Biochemist: This site on a leucine-rich repeat domain-containing protein mixes exposed aromatic rings, acidic side chains and a strand edge. How does a 68-residue minibinder cover the greasy parts while satisfying the polar ones?

The target: MKNLLVLIVGCLMVNQTYAQWTAVTDPNFEAFLEANGMGDGIPNNGQVLTANIENVTVLDLPSSAEVSDLTGIEDFSALEFLDFSANNVASVDLSQNTALHFTS

The starting binder: QPKTRTLNSLEEFEKYVNNMKDISPESKRRKIMGKIYIKKIKKEEEENPEAKEKRKKRKYIVTPDDDD

A model of the two together, with the target as the first chain:
């Protein structure tokens, strides 16, 4: 039992240090990302792999995604066009999205 | 159930934008913004050919209106 627990913890630590993770606090935003190939393949774990979102250049969020919190968007470093107008996002911090040309 | 599409080139995104419906004021605004974006990127790639190479592996995640 101890050896299995140590192995599981060791694997998680390696994944965190080797693979960069992006925290996504809105489960609806995470579910959208997972459904569209931008997640880590583990639904509803509060994070996605940064490598799977860093090349996304246009992101058009449908109303069916029901996103209210875009935390995690700061790691979309190649993002040039973002549309979240059909969702219920009260505020968003886009100060780190320096490639943005358009938002709505 | 949402019908998102992953497009893999600026050319595919331009085709998507040109075929967008613009019936409502919101969809008209989205189409116009998409066209302005494409014009800016094309100018950037004309002025800096390396920018086109950088976009080769970029993803364009779009959600068409439910009218396909």
């Amino acid at each position: 039992m101890k050896n299995l627990l140590v192995l599981i913890v060791g694997c998680l630590m390696v994944n965190q240090t080797y693979a960069q993770w992006t925290a996504v606090t809105d489960p609806n935003f995470e579910a959208f990302l997972e459904a569209n190939g931008m997640g880590d393949g583990i639904p509803n774990n509060g994070q996605v792999l940064t490598a799977n979102i860093e090349n996304v250049t246009v992101l058009d969020l449908p109303s069916s995604a029901e996103v209210s919190d875009l935390t995690g968007i700061e790691d979309f470093s190649a993002l040039e066009f973002l549309d979240f107008s059909a969702n219920n996002v009260a505020s968003v911090d886009l100060s780190q999205n320096t490639a943005l040309h358009f938002t709505s | 159930q949402p019908k998102t599409r992953t497009l893999n080139s600026l050319e595919e995104f331009e085709k998507y934008v040109n075929n967008m419906k613009d019936i409502s004021p919101e969809s008209k605004r989205r189409k116009i913004m998409g066209k302005i974006y494409i014009k800016k990127i094309k100018k950037e790639e004309e002025e800096n050919p390396e920018a086109k190479e950088k976009r080769k592996k970029r993803k364009y995640i779009v959600t068409p209106d439910d009218d396909d």

Structural biologist: It pairs a strand with that edge and lays a helix across the rings. Every structure and binding effect here is computed, not measured.

Biochemist: Take the binder substitutions Tyr37→Phe/Ile61→Leu. What do the old residues touch?

Structural biologist: Helical Tyr37 rests against target Val58, Glu80, Phe81, His101 and Phe102, and hydrogen-bonds to Glu80. Ile61, on the pairing strand, contacts target Met38 and Leu59, with backbone bonds to Val58 and Asp60. Predicted affinity is far lower, and no reliable pose emerges. Either the missing hydroxyl or leucine's different branching could be responsible.

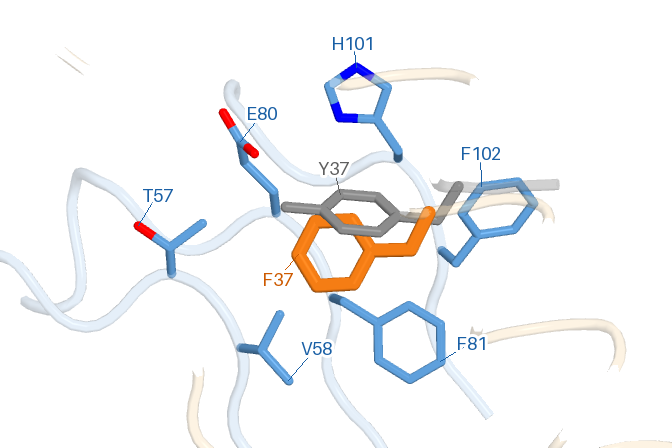
Tyr37→Phe near target Glu80, Phe81 and Phe102, with the old side chain gray, the new one orange and target residues blue. The close-ups each come from a single predicted structure, whose polar contacts are dashed; a bond that most other predictions lack is treated as absent in the text.

Biochemist: And Tyr37→Phe/Lys59→Arg?

Structural biologist: Binder Lys59 touches target Val56 and pairs its backbone with Asn55, Thr57 and Val58. This mutant has higher predicted affinity and becomes the incumbent. Phe37 keeps the packing without the hydrogen bond. Arg59 drops the Val56 and Val58 contacts but bonds to target Asn55 and the backbones of Gly37 and Asn52. Binder Lys57 gains a backbone bond to target Asn55, while binder Thr4 and Glu26 each lose a hydrogen bond. Arginine's multiple donors plausibly help, though neither substitution is isolated. Since Phe37 is tolerated, suspicion for the previous result falls on Leu61.

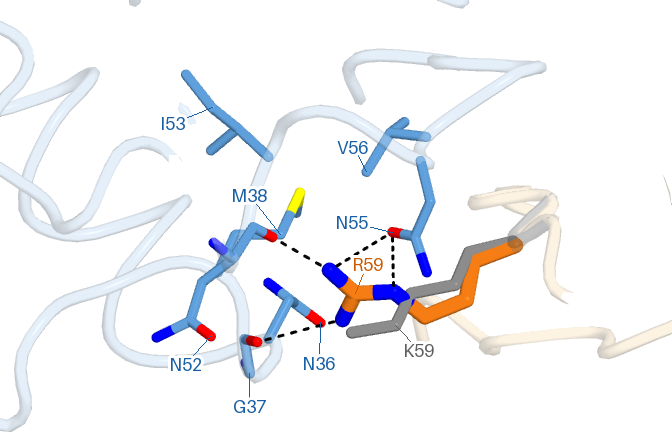
Lys59→Arg beside target Gly37, Asn52 and Asn55.

Biochemist: With both carried forward, what about Tyr60→Phe/Ile61→Val?

Structural biologist: Binder Tyr60 lies against target Thr57 and Val58, next to Ile61 in the strand. Predicted affinity is much lower, with no dependable placement. Only a hydroxyl and a methyl are removed, so this strand may have little tolerance for trimming.

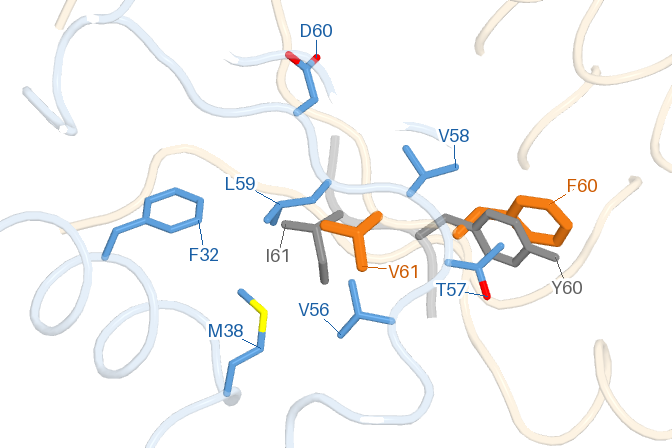
Tyr60→Phe/Ile61→Val with target Met38, Thr57, Val58 and Leu59.

Biochemist: How does Arg55→Lys/Tyr60→Trp fare?

Structural biologist: Binder Arg55, in the third helix, forms a salt bridge with target Glu80, and Tyr60 covers Thr57 and Val58. The predicted affinity is far lower, and the complex is uncertain. Lysine keeps the charge but lacks arginine's forked grip on a carboxylate, while tryptophan may be too bulky.

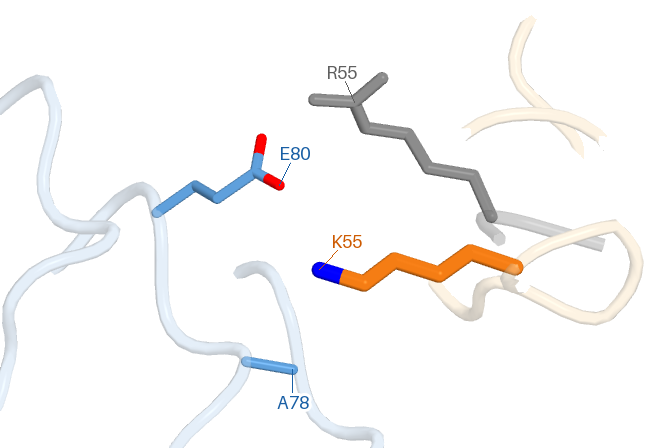
Arg55→Lys near target Ala78 and Glu80.

Biochemist: What happens with Ile41→His/Thr63→Tyr?

Structural biologist: Binder Ile41 leans on target His101. Thr63, just beyond the strand, hydrogen-bonds with target Asp60 and touches Pro62. Here too, predicted affinity is much lower, without a trustworthy pose. A large ring probably cannot bond as the small threonine does, and histidine makes a hydrophobic contact more polar.

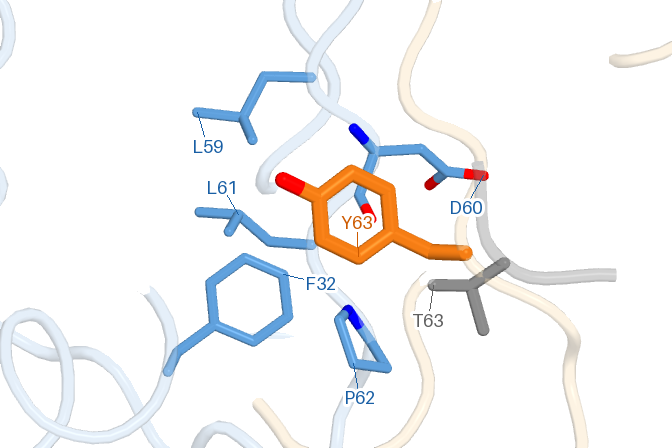
Thr63→Tyr beside target Asp60 and Pro62.

Biochemist: Consider Glu44→Thr/Tyr60→Arg.

Structural biologist: Binder Glu44 only grazes target His101, whereas Tyr60 sits on Thr57 and Val58. The result is far lower predicted affinity. The binder docks differently, with Thr44 brushing target Ala86 and Arg60 brushing Val92. Replacing the ring with a flexible charged chain may undermine the original arrangement.

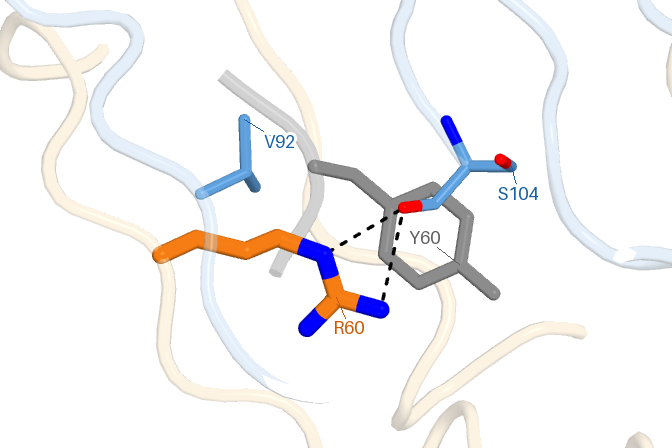
Tyr60→Arg with target Val92 and Ser104.

Biochemist: Arg55→Asp/Arg59→Asn changes the binder's salt bridge to target Glu80 and its bonds to Gly37, Asn52 and Asn55. What follows?

Structural biologist: A much lower predicted affinity, and no convincing complex. Aspartate would face the like charge of Glu80, and asparagine is probably too short to reach all of arginine's partners.

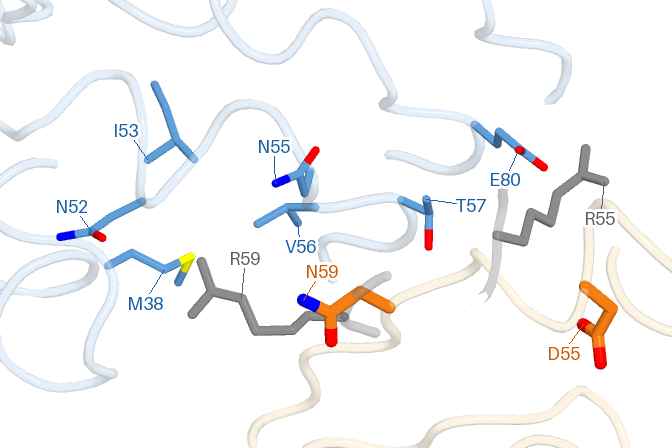
Arg55→Asp/Arg59→Asn near target Asn52, Asn55 and Glu80.

Biochemist: What of Phe37→Tyr/Tyr60→Lys, where both binder rings touch target Val58?

Structural biologist: Predicted affinity is far lower, and the pose is unresolved. Tyr37 is compatible with the starting interface, so Lys60 is the likelier culprit, offering no flat face to target Thr57 and Val58.

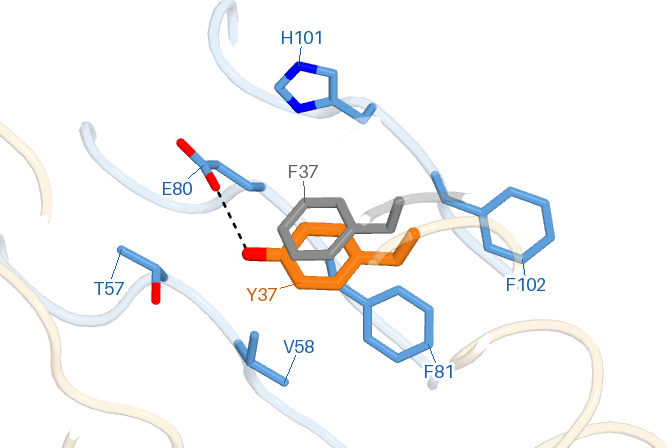
Phe37→Tyr among target Val58, Glu80, Phe81, His101 and Phe102.

Biochemist: And Tyr16→Gly/Arg59→Tyr?

Structural biologist: Binder Tyr16, in the first helix, scarcely meets target Asp60, while Arg59 bonds to Gly37, Asn52 and Asn55. For this mutant, predicted affinity is much lower, with no settled placement. Tyrosine cannot supply arginine's array of donors, and glycine may destabilize the helix.

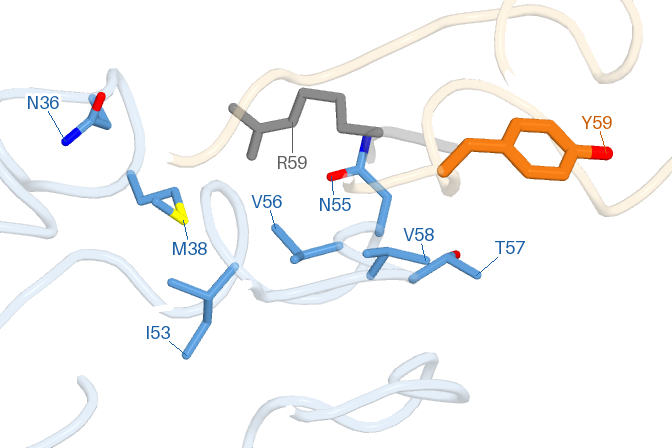
Arg59→Tyr near target Met38, Asn55 and Val56.

Biochemist: How about Met33→Ile/Tyr60→Phe?

Structural biologist: In the incumbent, Met33 reaches from the second helix to target Phe102, and Tyr60 still covers Thr57 and Val58. The pair gives far lower predicted affinity and no reliable pose. Phe60 recurs from an earlier losing mutant, but Tyr60 shows no hydrogen bond to the target, so the contacts don't explain this.

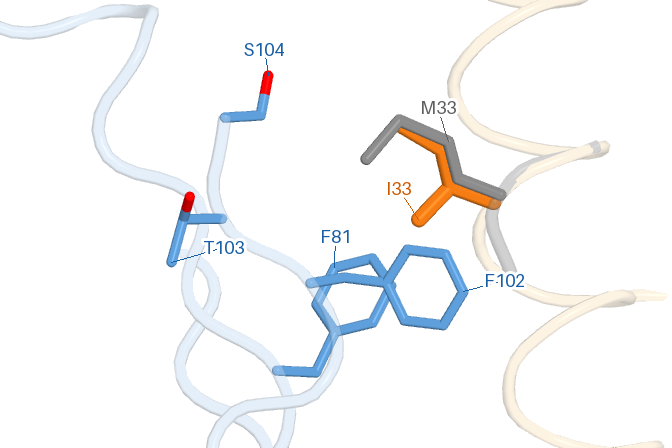
Met33→Ile beside target Phe81 and Phe102.

Biochemist: Take Arg30→His/Arg59→Asn.

Structural biologist: Helical Arg30 of the binder forms salt bridges with target Asp60 and Asp83, and Arg59 bonds around target Asn55. Predicted affinity comes out much lower, with the docking uncertain. Histidine is shorter and mostly neutral, presumably a poor partner for two carboxylates, and asparagine again sacrifices reach.

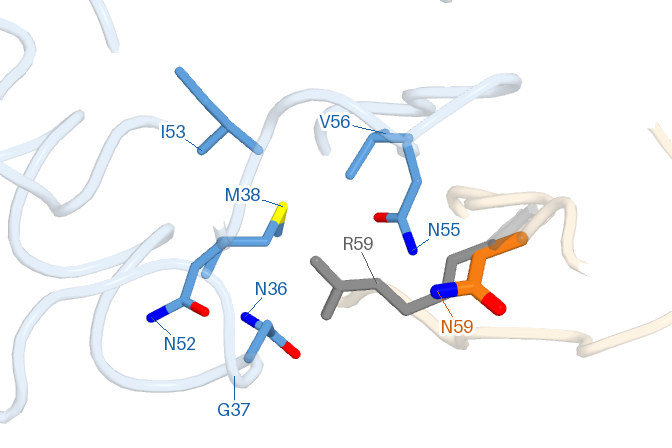
Arg59→Asn near target Gly37, Asn52 and Asn55.

Biochemist: Binder Ile36 contacts target Phe102, and Arg55 pairs with target Glu80. What does Ile36→Leu/Arg55→His do?

Structural biologist: It leaves predicted affinity far lower, with no credible pose. Losing the salt bridge is a plausible cause, although leucine's altered shape may contribute.

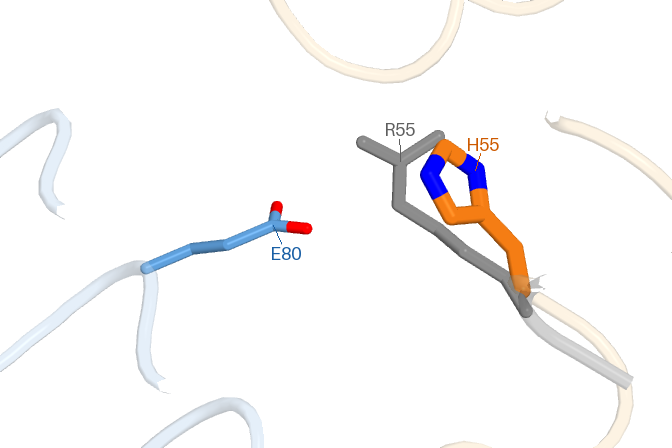
Arg55→His with target Glu80.

Biochemist: What about Met33→Val/Asp68→Gln?

Structural biologist: Binder Met33 touches target Phe102, and the terminal Asp68 has no persistent partner. Predicted affinity is higher, making this the new incumbent. Val33 meets both target Phe81 and Phe102, as methionine does in the starting design, while Gln68 remains free. A compact side chain may sit well against the rings, but removing a negative charge could also help with this acidic target.

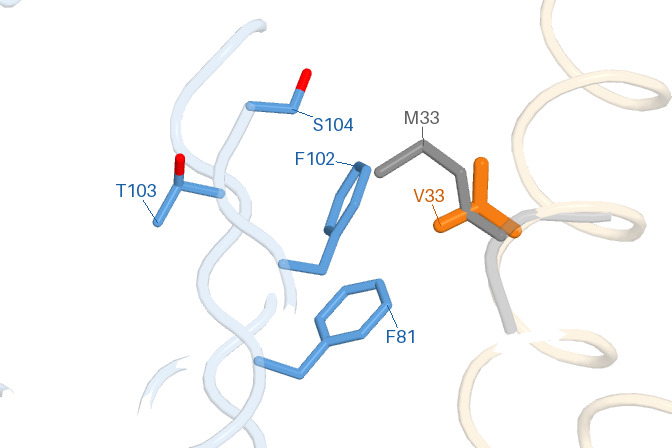
Met33→Val against target Phe81 and Phe102.

Biochemist: Keeping those, how does Arg59→Lys/Tyr60→Phe fare?

Structural biologist: These strand residues hold target Gly37, Asn52 and Asn55 through arginine, and Thr57 and Val58 through tyrosine. The mutant's predicted affinity is much lower, and its placement is unclear. Lysine probably cannot maintain all of arginine's bonds, but it works in the starting design, so Phe60 remains suspect.

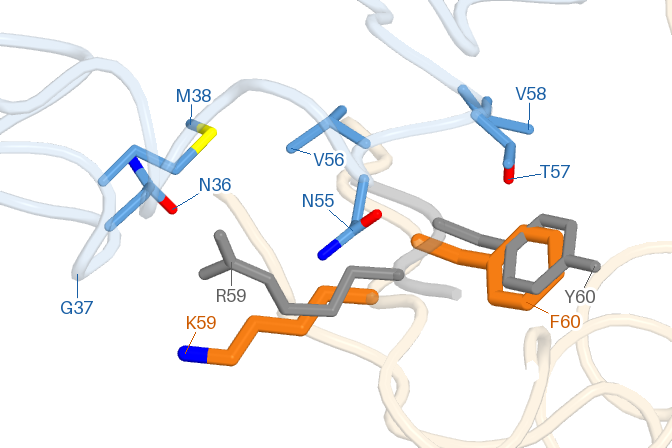
Arg59→Lys/Tyr60→Phe near target Gly37, Asn55, Thr57 and Val58.

Biochemist: And Arg59→Lys/Ile61→Val, which changes that bonding network and the binder residue against target Met38 and Leu59?

Structural biologist: Far lower predicted affinity, with no dependable pose. Valine may underfill the hydrophobic patch, compounding the loss of arginine's donors.

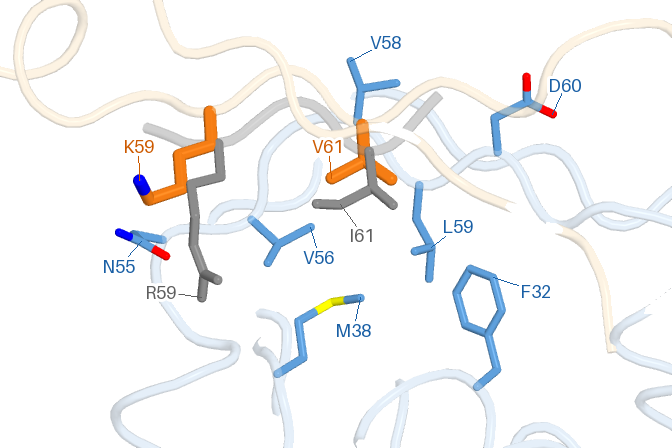
Arg59→Lys/Ile61→Val with target Met38, Asn55 and Leu59.

Biochemist: What does Tyr60→Phe/Ile61→Val do in this incumbent?

Structural biologist: The old residues still cover target Thr57, Val58, Met38 and Leu59. As before, predicted affinity is much lower. This time there is a pose, and it retains the same packing partners and backbone bonds, so the contacts alone don't account for the loss.

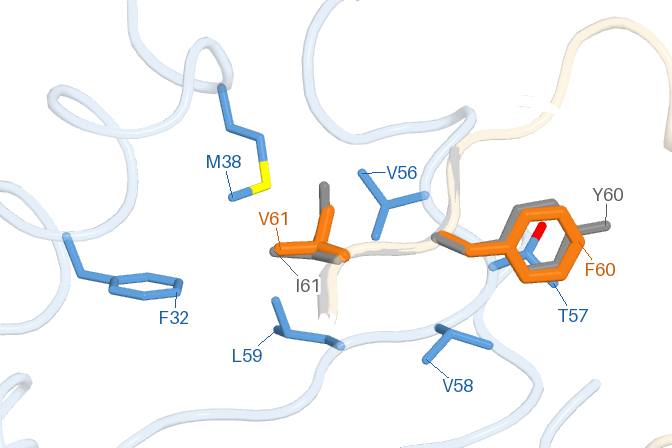
Tyr60→Phe/Ile61→Val beside target Met38, Thr57, Val58 and Leu59.

Biochemist: Which design is best overall?

Structural biologist: The one carrying Met33→Val/Tyr37→Phe/Lys59→Arg/Asp68→Gln. Its predicted affinity is far higher than the starting binder's, and its interface is modelled with confidence.

Its sequence: QPKTRTLNSLEEFEKYVNNMKDISPESKRRKIVGKIFIKKIKKEEEENPEAKEKRKKRRYIVTPDDDQ

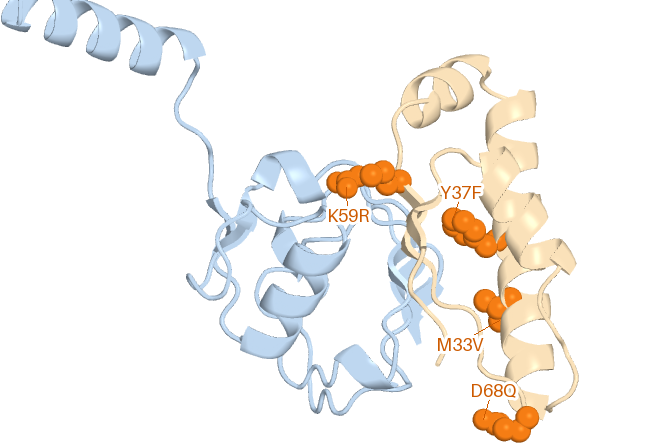
The final complex, with the target pale blue, the binder pale orange and side chains that differ from the start as orange spheres.

Biochemist: So what does this target want?

Structural biologist: The predictions favor a binder strand paired along the target from Asn55 to Asp60. It carries a long hydrogen-bond donor, Arg59, an aromatic Tyr60 and a branched hydrophobic Ile61, with the small polar Thr63 just beyond. They also favor hydrophobic Val33 and Phe37 against the target's aromatic patch, and arginines facing its acids: binder Arg30 at Asp60 and Asp83, and binder Arg55 and Arg58 at Glu80.

They disfavor shortening those arginines that are varied here, reversing the charge at binder position 55, adding bulk at 63, and even conservative substitutions at 60 or 61. Every mutant changes two residues, however, so each positional preference remains an inference.